Side-chain edits at the interface of a minibinder and an Ixodes secreted protein

The target is a putative conserved secreted protein from Ixodes.

Target sequence: MAGLSSFLLVAAGALMTASAQEGQDCSCLVLVEDAAGQATLYEKSTTVLGSLCTDADYDFCADLCKNEMKQFSDTLDSKVVPFNTTVGQTLCERAKRKVTDGTLKLGVSVCHQDVREAGVENKQKLCCDEEARYVDC

Starting binder sequence: NEYKKLLEERIKQLDLSPEIIELLIELVNTDDEEEIRELKNQIFEQKKEEKGIVYEGEGEPEAFDDVIDYVKNKPLESESDVNKKVSYIQFFLQ

Predicted structure:
Amino acid sequence: MAGLSSFLLVAAGALMTASAQEGQDCSCLVLVEDAAGQATLYEKSTTVLGSLCTDADYDFCADLCKNEMKQFSDTLDSKVVPFNTTVGQTLCERAKRKVTDGTLKLGVSVCHQDVREAGVENKQKLCCDEEARYVDC
Amino acid sequence: NEYKKLLEERIKQLDLSPEIIELLIELVNTDDEEEIRELKNQIFEQKKEEKGIVYEGEGEPEAFDDVIDYVKNKPLESESDVNKKVSYIQFFLQ
């Protein structure tokens, strides 16, 4: 089911057009956390017409991001075509460090404010070796 | 009703191909479940064709189903409702 999944497009966008849109009112982030700390692996942003950067606008942004991240699959083995790679491998290449039993979390930011965790986690942990290879935990 | 016209106008302003815009306009104006399903498939396949991305697997991703559901089934009673639907479309398809 790999269609135009928003997560796969986000990962593919990171490989092709990873920069966030200027003046972003709503940002969705893929975060990884392990014993060594937390890091942002990916960010996708959009403009929301009429946003006033309020808590209500955060709530809408969070809902949008949760919907986008529903393709945050139960397995990181999912292929990202036409790129000869997987979701897990794409994330490891962005981590730029070893990751041990990393918890993948959704982060949300409105209007470039502080990132807040949205309470959504991938069921599968992420493990990356020192060469940025996606490996079994 | 007047918000449906506004939604159509704002969809036409998105940075999307004319083909996808036409399909989205038909989607907004269709109440038949089978036609909605067909339009959803067509929009998804057209986007794949334009991006040159070939996905392994079957059917549409769950996130796209939810975008279509949001566009068709959430209230359309204010300009804010229009903007929210446009934001979903823009984020997923643009």
């Amino acid at each position: 089911m790999a269609g135009l999944s928003s997560f796969l497009l986000v990962a593919a966008g990171a490989l092709m057009t990873a920069s966030a849109q200027e003046g972003q009112d709503c940002s969705c982030l893929v975060l990884v956390e392990d014993a060594a700390g937390q890091a942002t692996l990916y960010e996708k942003s959009t403009t929301v017409l009429g946003s006033l950067c309020t808590d209500a606008d955060y709530d809408f942004c969070a809902d949008l991001c949760k919907n986008e991240m529903k393709q945050f699959s139960d397995t990181l083995d999912s292929k990202v075509v036409p790129f000869n790679t997987t979701v897990g491998q794409t994330l490891c290449e962005r981590a730029k460090r070893k990751v041990t039993d990393g918890t993948l979390k959704l982060g949300v930011s409105v209007c470039h404010q502080d990132v807040r965790e949205a309470g959504v986690e991938n069921k599968q942990k992420l493990c990356c070796d020192e060469e940025a290879r996606y490996v079994d935990c | 009703n007047e918000y449906k016209k506004l939604l159509e106008e704002r969809i036409k302003q998105l940075d999307l191909s004319p083909e996808i815009i036409e399909l989205l306009i038909e989607l907004v104006n269709t109440d038949d479940e089978e036609e909605i399903r067909e339009l959803k498939n067509q929009i998804f396949e057209q986007k794949k064709e334009e991006k040159g991305i070939v996905y392994e697997g079957e059917g549409e991703p769950e996130a796209f189903d939810d975008v279509i559901d949001y566009v068709k089934n959430k209230p359309l009673e204010s300009e804010s409702d229009v903007n929210k639907k446009v934001s979903y479309i823009q984020f997923f398809l643009q």

All structures and binding outcomes described here come from computation, not from experimental measurement.

The first mutant of the binder, Ser80Asp/Gln90Lys, is expected to be a weaker binder than the start, which remains the working design. Position 80 has no lasting target contact before or after, and lysine at 90, like glutamine, only grazes target Thr46 and Thr47. The binder shifts, bringing its Asp66 and Phe92 against target Asn67 in place of Tyr88. These contacts do not single out either edit.

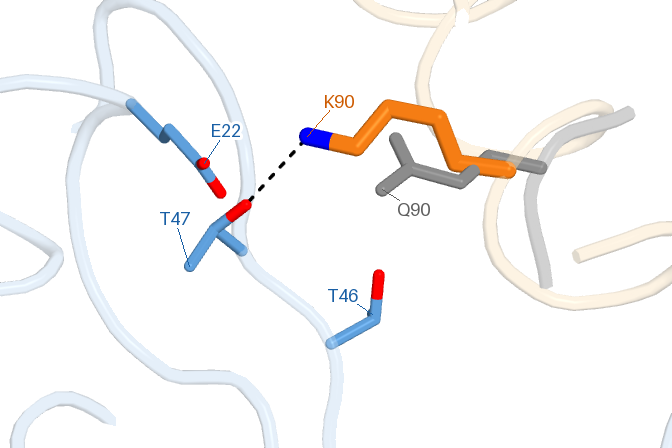
Gln90Lys is shown near target Glu22, Thr46 and Thr47, with the old side chain gray, the new one orange and target residues blue. These views use one predicted model apiece and draw its polar contacts as dashes; the description keeps to bonds found in a majority of the models.

With Tyr70Val, the modelled interface deteriorates sharply. The tyrosine, in binder helix 4, lightly touches target Phe60, while valine makes no lasting contact. The binder moves, and its Asn83 loses a hydrogen bond to the backbone of target Leu49. So large a penalty for so light a contact suggests that the ring also helps position the binder's helices.

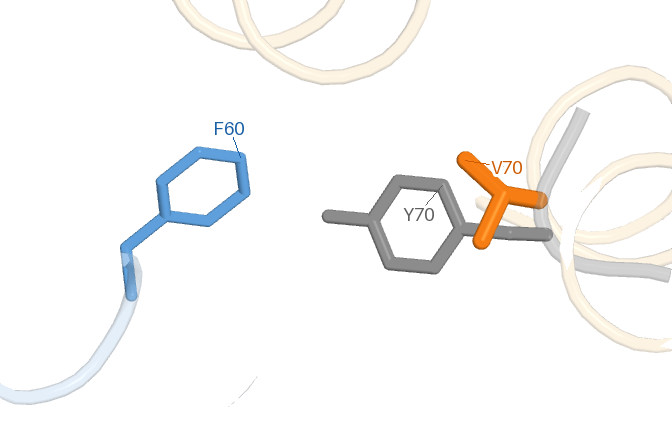
Tyr70Val is shown beside target Phe60.

Lys84Ile is expected to give a much weaker binder. In helix 5, the lysine lies against target Phe60, whereas the mutant cannot be placed reliably on the target. A long, flexible chain ending in a positive charge can suit an aromatic ring, and the shorter, branched isoleucine may be unable to reproduce that fit.

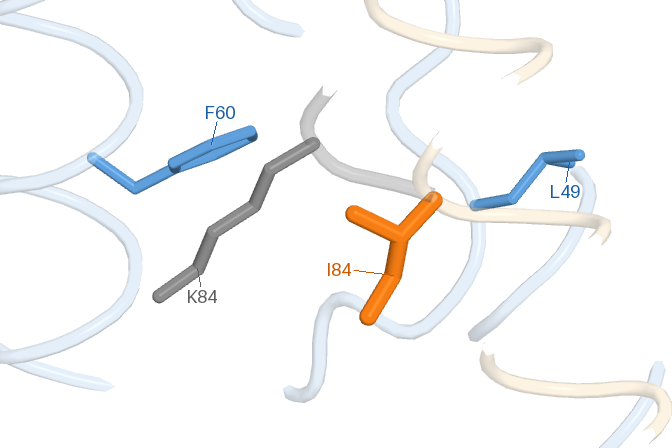
Lys84Ile appears with target Leu49 and Phe60.

The modelled interface deteriorates with Phe92Val. This helix 5 phenylalanine has no persistent target contact, and valine merely brushes target Glu68, while a shift settles binder Tyr70 against target Phe60. The contacts leave the loss unexplained, although valine's low preference for helices could contribute.

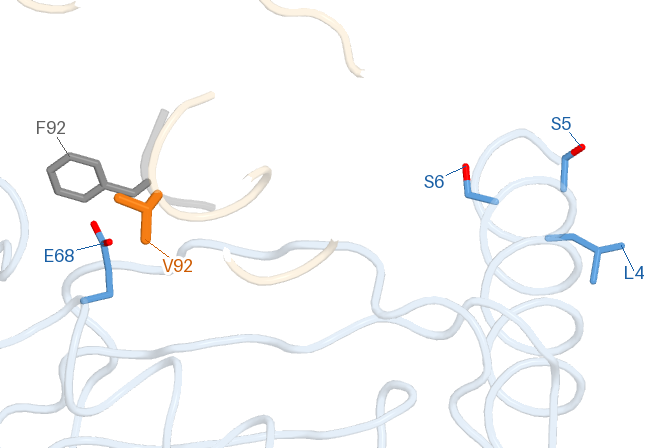
Phe92Val is drawn with target Leu4, Ser5, Ser6 and Glu68.

The Asn83Leu mutant is predicted to bind more weakly. Asparagine, in helix 5, both rests against target loop residue Leu49 and hydrogen-bonds to its backbone. Leucine keeps the packing but has no polar group for the bond. The shifted binder forms new hydrogen bonds, from its Ser87 to the same backbone and its Tyr88 to target Asp63, but these apparently do not compensate.

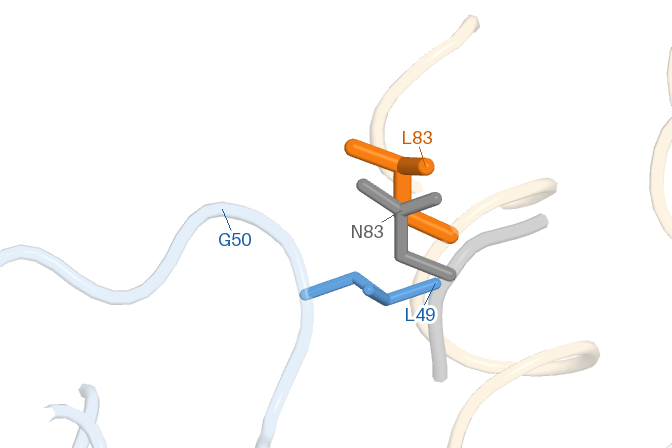
Asn83Leu is shown next to target Leu49 and Gly50.

With Phe91Tyr/Phe92Arg, the modelled interface deteriorates. Binder Phe91 nestles among target Cys28, Lys44, Ser45, Thr46, Leu64 and Glu68, where strands meet a helix, and its backbone hydrogen-bonds to Lys44. Tyrosine gains a hydrogen bond to Glu68 but loses the Lys44 bond and the Ser45 contact. Arg92 reaches target Asn67, and the salt bridge from binder Asp66 to target Lys70 breaks as the binder moves. The added hydroxyl may unseat the ring, but neither edit is tested alone.

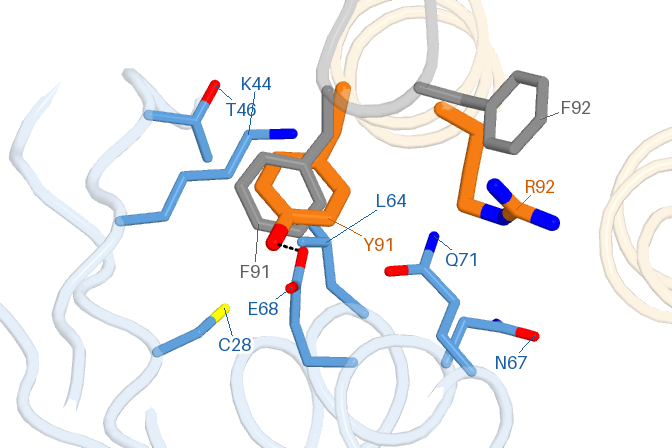
Phe91Tyr/Phe92Arg appears among target Cys28, Lys44, Thr46, Leu64, Asn67, Glu68 and Gln71.

Gly57Leu/Gly59Trp is expected to be a weaker binder. Neither glycine, one in a loop and one in helix 4, holds a stable target contact. Leucine only skims target Ser78 and tryptophan finds no partner, although the binder shifts and gains some packing elsewhere. The bulky residues may restrict backbone shapes that glycine allows while adding little contact themselves.

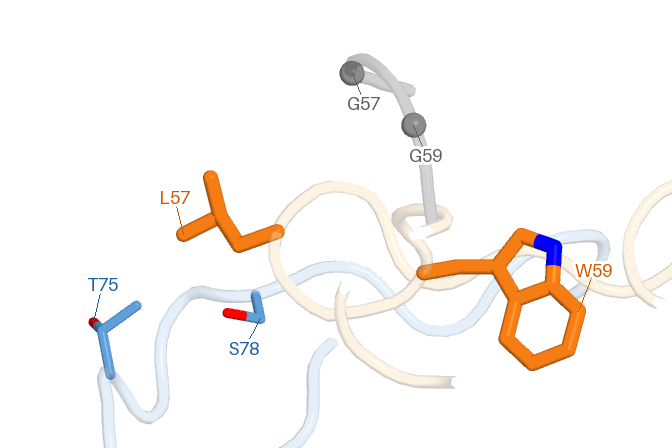
Gly57Leu/Gly59Trp is shown near target Thr75 and Ser78, with the old binder overlaid on the new pose.

Ala63Phe/Ser87Phe makes the modelled interface deteriorate severely. Binder Ala63 sits against target Gln71 and binder Ser87 against target Phe60; with both enlarged, no dependable bound arrangement emerges. At least one site probably lacks room for a phenyl ring, but the pair does not reveal which.

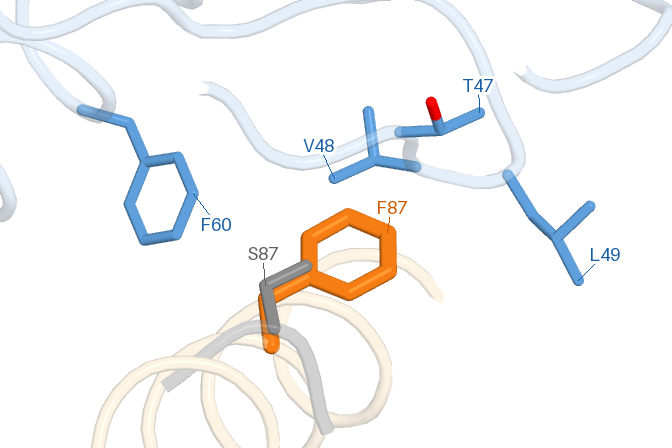
Ser87Phe is drawn with target Thr47, Val48, Leu49 and Phe60.

A much weaker binder is predicted for Phe44Met/Tyr88Asp. Binder Phe44, in helix 3, has no regular target contact, while Tyr88 spans Phe60, Leu64 and Asn67 along a target helix. The mutant's placement is uncertain. Putting a short, charged group against this largely nonpolar patch is the likelier cause, though Phe44Met could also disturb the binder's fold.

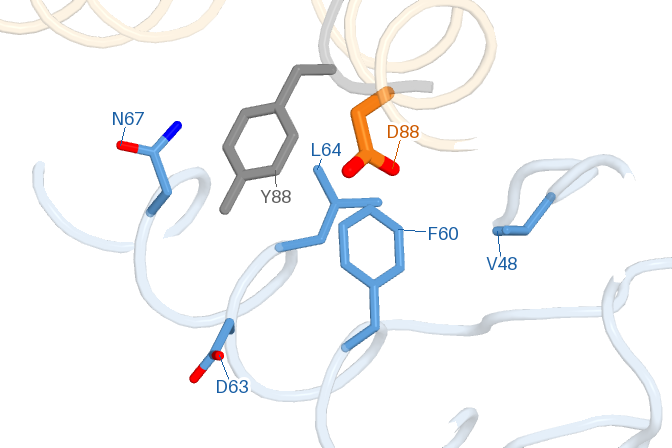
Tyr88Asp is overlaid on the earlier design's pose, beside target Val48, Phe60, Asp63, Leu64 and Asn67.

For Lys84Ala/Gln90Phe, the modelled interface deteriorates greatly. Alanine removes the long chain that lay against target Phe60, and phenylalanine replaces a polar residue at the edge of target Thr46 and Thr47. No trustworthy complex results. The outcome resembles that of Lys84Ile, but Gln90Phe may share responsibility.

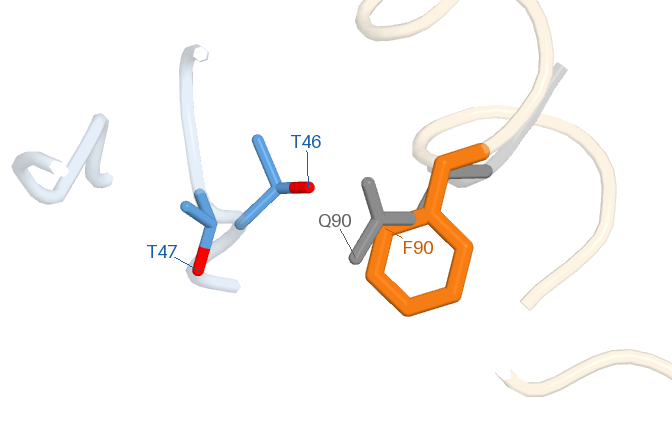
Gln90Phe appears beside target Thr46 and Thr47.

Tyr88Met is expected to be a far weaker binder. Methionine still meets target Phe60 and Leu64, but the Asn67 contact disappears and the binder shifts. Hydrophobicity alone therefore seems insufficient: this stretch of target helix appears to favor a broad ring with a polar tip.

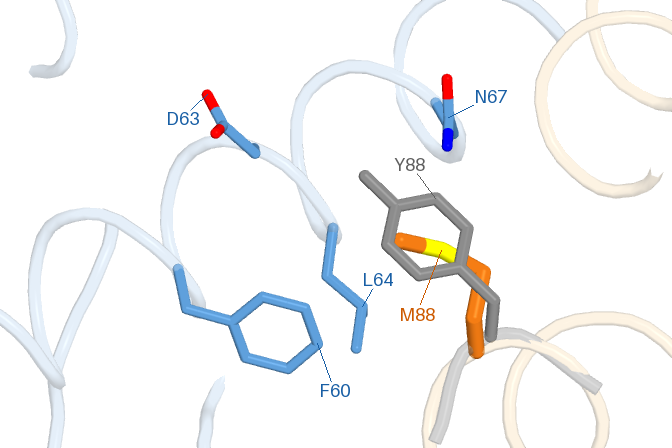
Tyr88Met is shown with target Phe60, Asp63, Leu64 and Asn67.

Under Lys84Glu, the modelled interface deteriorates steeply. The edit reverses the charge beside target Phe60, and the binder no longer adopts a well-defined position. Taken with the isoleucine and alanine mutants, this suggests that lysine's length, positive charge or both matter, although it shows no salt bridge. The starting sequence is still the working design.

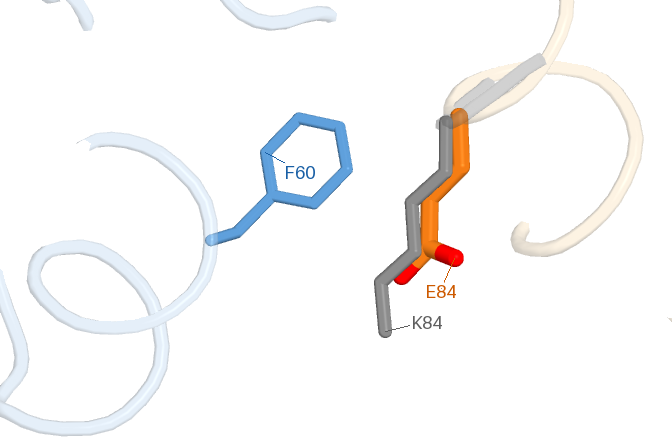
Lys84Glu is drawn next to target Phe60.

With Asp66Gly/Ser87Ala, the modelled interface improves greatly, and this mutant becomes the working design. In helix 4, position 66 gives up its salt bridge to target Lys70 and only grazes target Asn67. Ala87 keeps the contact with target Phe60 and adds a hydrogen bond from its backbone to target Thr46. The binder shifts, perhaps because smaller side chains let its helices seat more closely, and alanine suits a nonpolar neighbor. Neither edit can be credited separately.

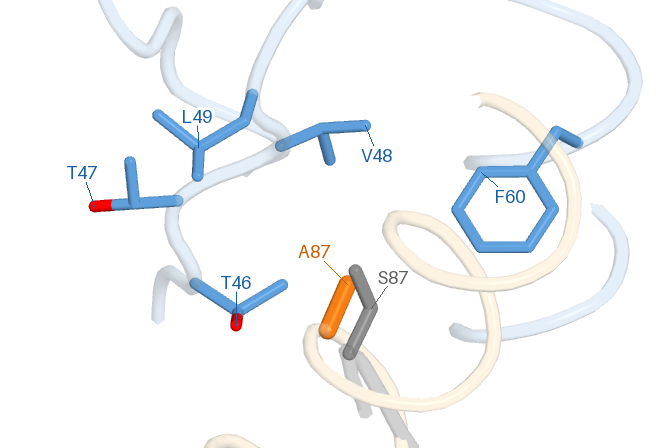
Ser87Ala appears among target Thr46, Thr47, Val48, Leu49 and Phe60.

Adding Glu58Gly is expected to give a stronger binder, and the edit joins the working design. The loop glutamate made only glancing contact with target Gln71 and Phe72, as glycine does with Gln71 and Ser78. Nearby, binder Glu60 now rests against target Gln71. Greater flexibility or the removal of a poorly used charge may let this segment settle without moving the whole binder.

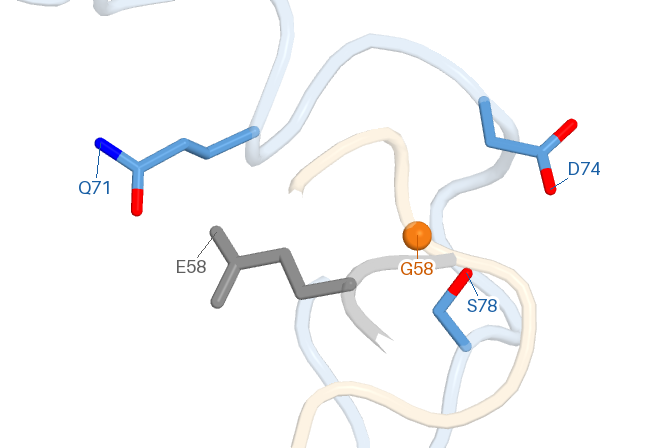
Glu58Gly is shown with target Gln71, Asp74 and Ser78, the old binder overlaid on the new pose.

The modelled interface deteriorates with Tyr55Met/Tyr88Asn. In the working design, Tyr55 on the binder's strand lies against target Phe72, Val80 and Val87, of which methionine retains only Val87. Asn88 merely brushes target Phe60 and Leu64 and loses Asn67. Both edits strip aromatic packing from nonpolar patches, so either could account for the decline.

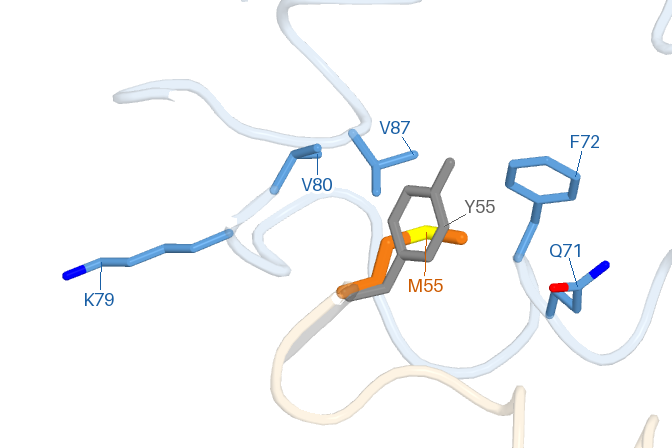
Tyr55Met is drawn with target Gln71, Phe72, Lys79, Val80 and Val87.

Tyr55Phe is predicted to be a weaker binder. Although only a hydroxyl is removed, the ring leaves target Phe72, Val80 and Val87 and just skims Val81. In the shifted complex, binder Glu56 loses its backbone hydrogen bonds to target Ser78 and Lys79, and binder Glu60 parts from target Gln71. New contacts with target Asn67 do not offset this. The hydroxyl may help orient the ring and strand, though no target partner for it is evident.

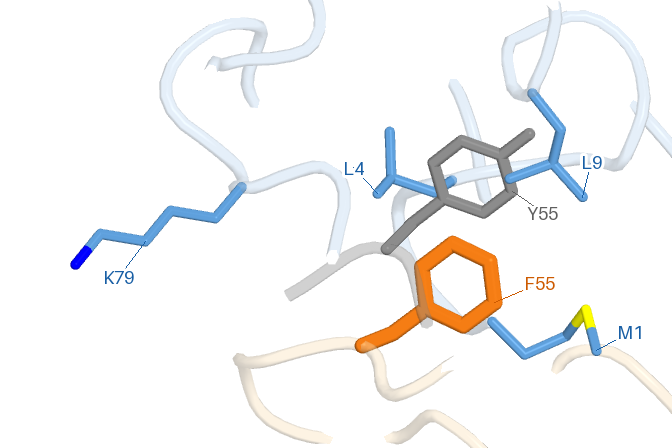
Tyr55Phe appears with target Met1, Leu4, Leu9 and Lys79, the old binder overlaid on the new pose.

With Val67Tyr in helix 4, the modelled interface deteriorates. Valine hardly reaches target Asn67, whereas tyrosine lies against Asn67 and Glu68 and hydrogen-bonds to the latter. Binder Ala87 also gains a backbone bond to target Thr46. However, binder Tyr55 and Tyr88 lose packing with target Val87 and Asn67, respectively, and binder Gln90 loses a hydrogen bond to Thr46. The new ring seems to gain its contacts at the expense of more useful ones.

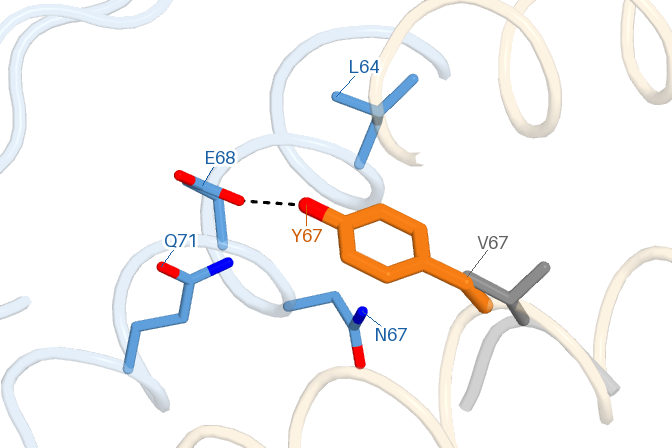
Val67Tyr is shown beside target Leu64, Asn67, Glu68 and Gln71.

Glu62Gln/Phe91Leu leaves the modelled interface essentially unchanged and is not carried forward. Position 62 stays at the fringe of target Asn67 and Lys70. Leu91 loses target Cys28 but keeps the rest of the pocket and the backbone hydrogen bond to target Lys44. A bulky nonpolar residue thus appears adequate here without being aromatic.

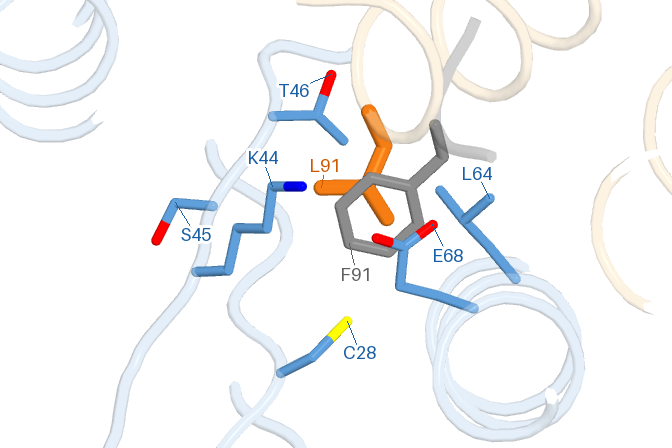
Phe91Leu is drawn among target Cys28, Lys44, Ser45, Thr46, Leu64 and Glu68.

Val54Thr/Gln90Lys is expected to be a weaker binder and is not kept. Binder Val54 pairs backbone to backbone with target Val81, a hydrogen bond that threonine loses despite its similar shape. Lys90 keeps glutamine's bond to the backbone of target Thr47 but loses the one to Thr46. Helix 5 gains other contacts, while binder Glu56, Glu60 and Tyr88 lose links to target Ser78, Gln71 and Asn67, respectively. Looser strand pairing and loss of the amide are both plausible causes.

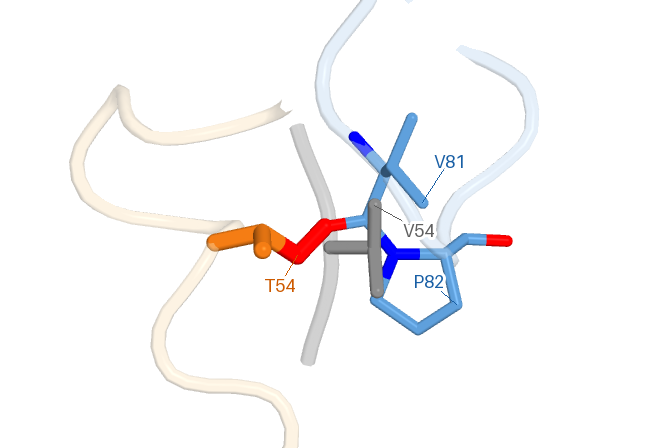
Val54Thr is shown near target Val81 and Pro82, with the old binder overlaid on the new pose.

The best design overall is Glu58Gly/Asp66Gly/Ser87Ala, which has a confidently predicted interface and is expected to be a much stronger binder than the start.

Final sequence: NEYKKLLEERIKQLDLSPEIIELLIELVNTDDEEEIRELKNQIFEQKKEEKGIVYEGGGEPEAFDGVIDYVKNKPLESESDVNKKVAYIQFFLQ

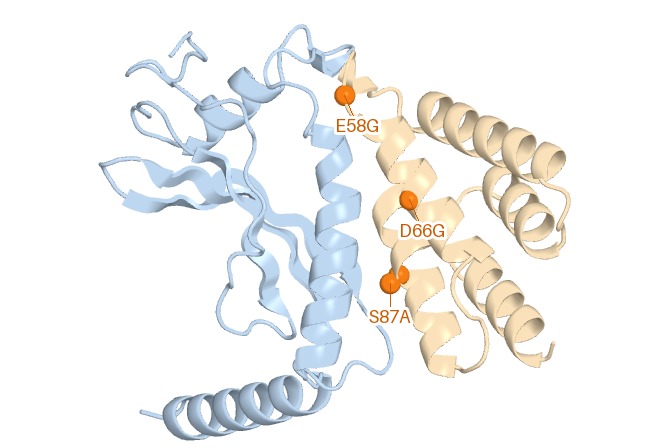
The whole final complex is shown with the target pale blue, the binder pale orange and the side chains that differ from the start as orange spheres.

The predictions favor a binder that engages two regions of this target. In the first, binder helix 5 supplies a bulky nonpolar residue at 91, phenylalanine or apparently leucine, for the pocket around target Lys44, Thr46 and Leu64. Target Phe60 is surrounded by binder Tyr70, Lys84, Ala87 and Tyr88, with tyrosine rings preferred at 70 and 88, a long positive chain at 84 and probably a small residue at 87. The amides of binder Asn83 and Gln90 add hydrogen bonds, the former to target Leu49 and the latter to Thr46 and Thr47.

In the second region, the backbones of binder Val54 and Glu56 pair with the target strand at Val81 and Lys79, while binder position 55 favors tyrosine, hydroxyl included, against target Phe72, Val80 and Val87. Between the regions, the predictions favor small binder residues: glycine at 57, 58, 59 and 66 and alanine at 63, although only 58 is tested alone. Here the binder's backbone supplies hydrogen bonds to target Asn67, Lys70, Gln71 and Ser78. The models argue against adding bulk along this stretch or at 87, replacing binder Tyr55, Tyr70, Lys84 or Tyr88, and trading established hydrogen bonds for new contacts that unsettle the rest of the interface.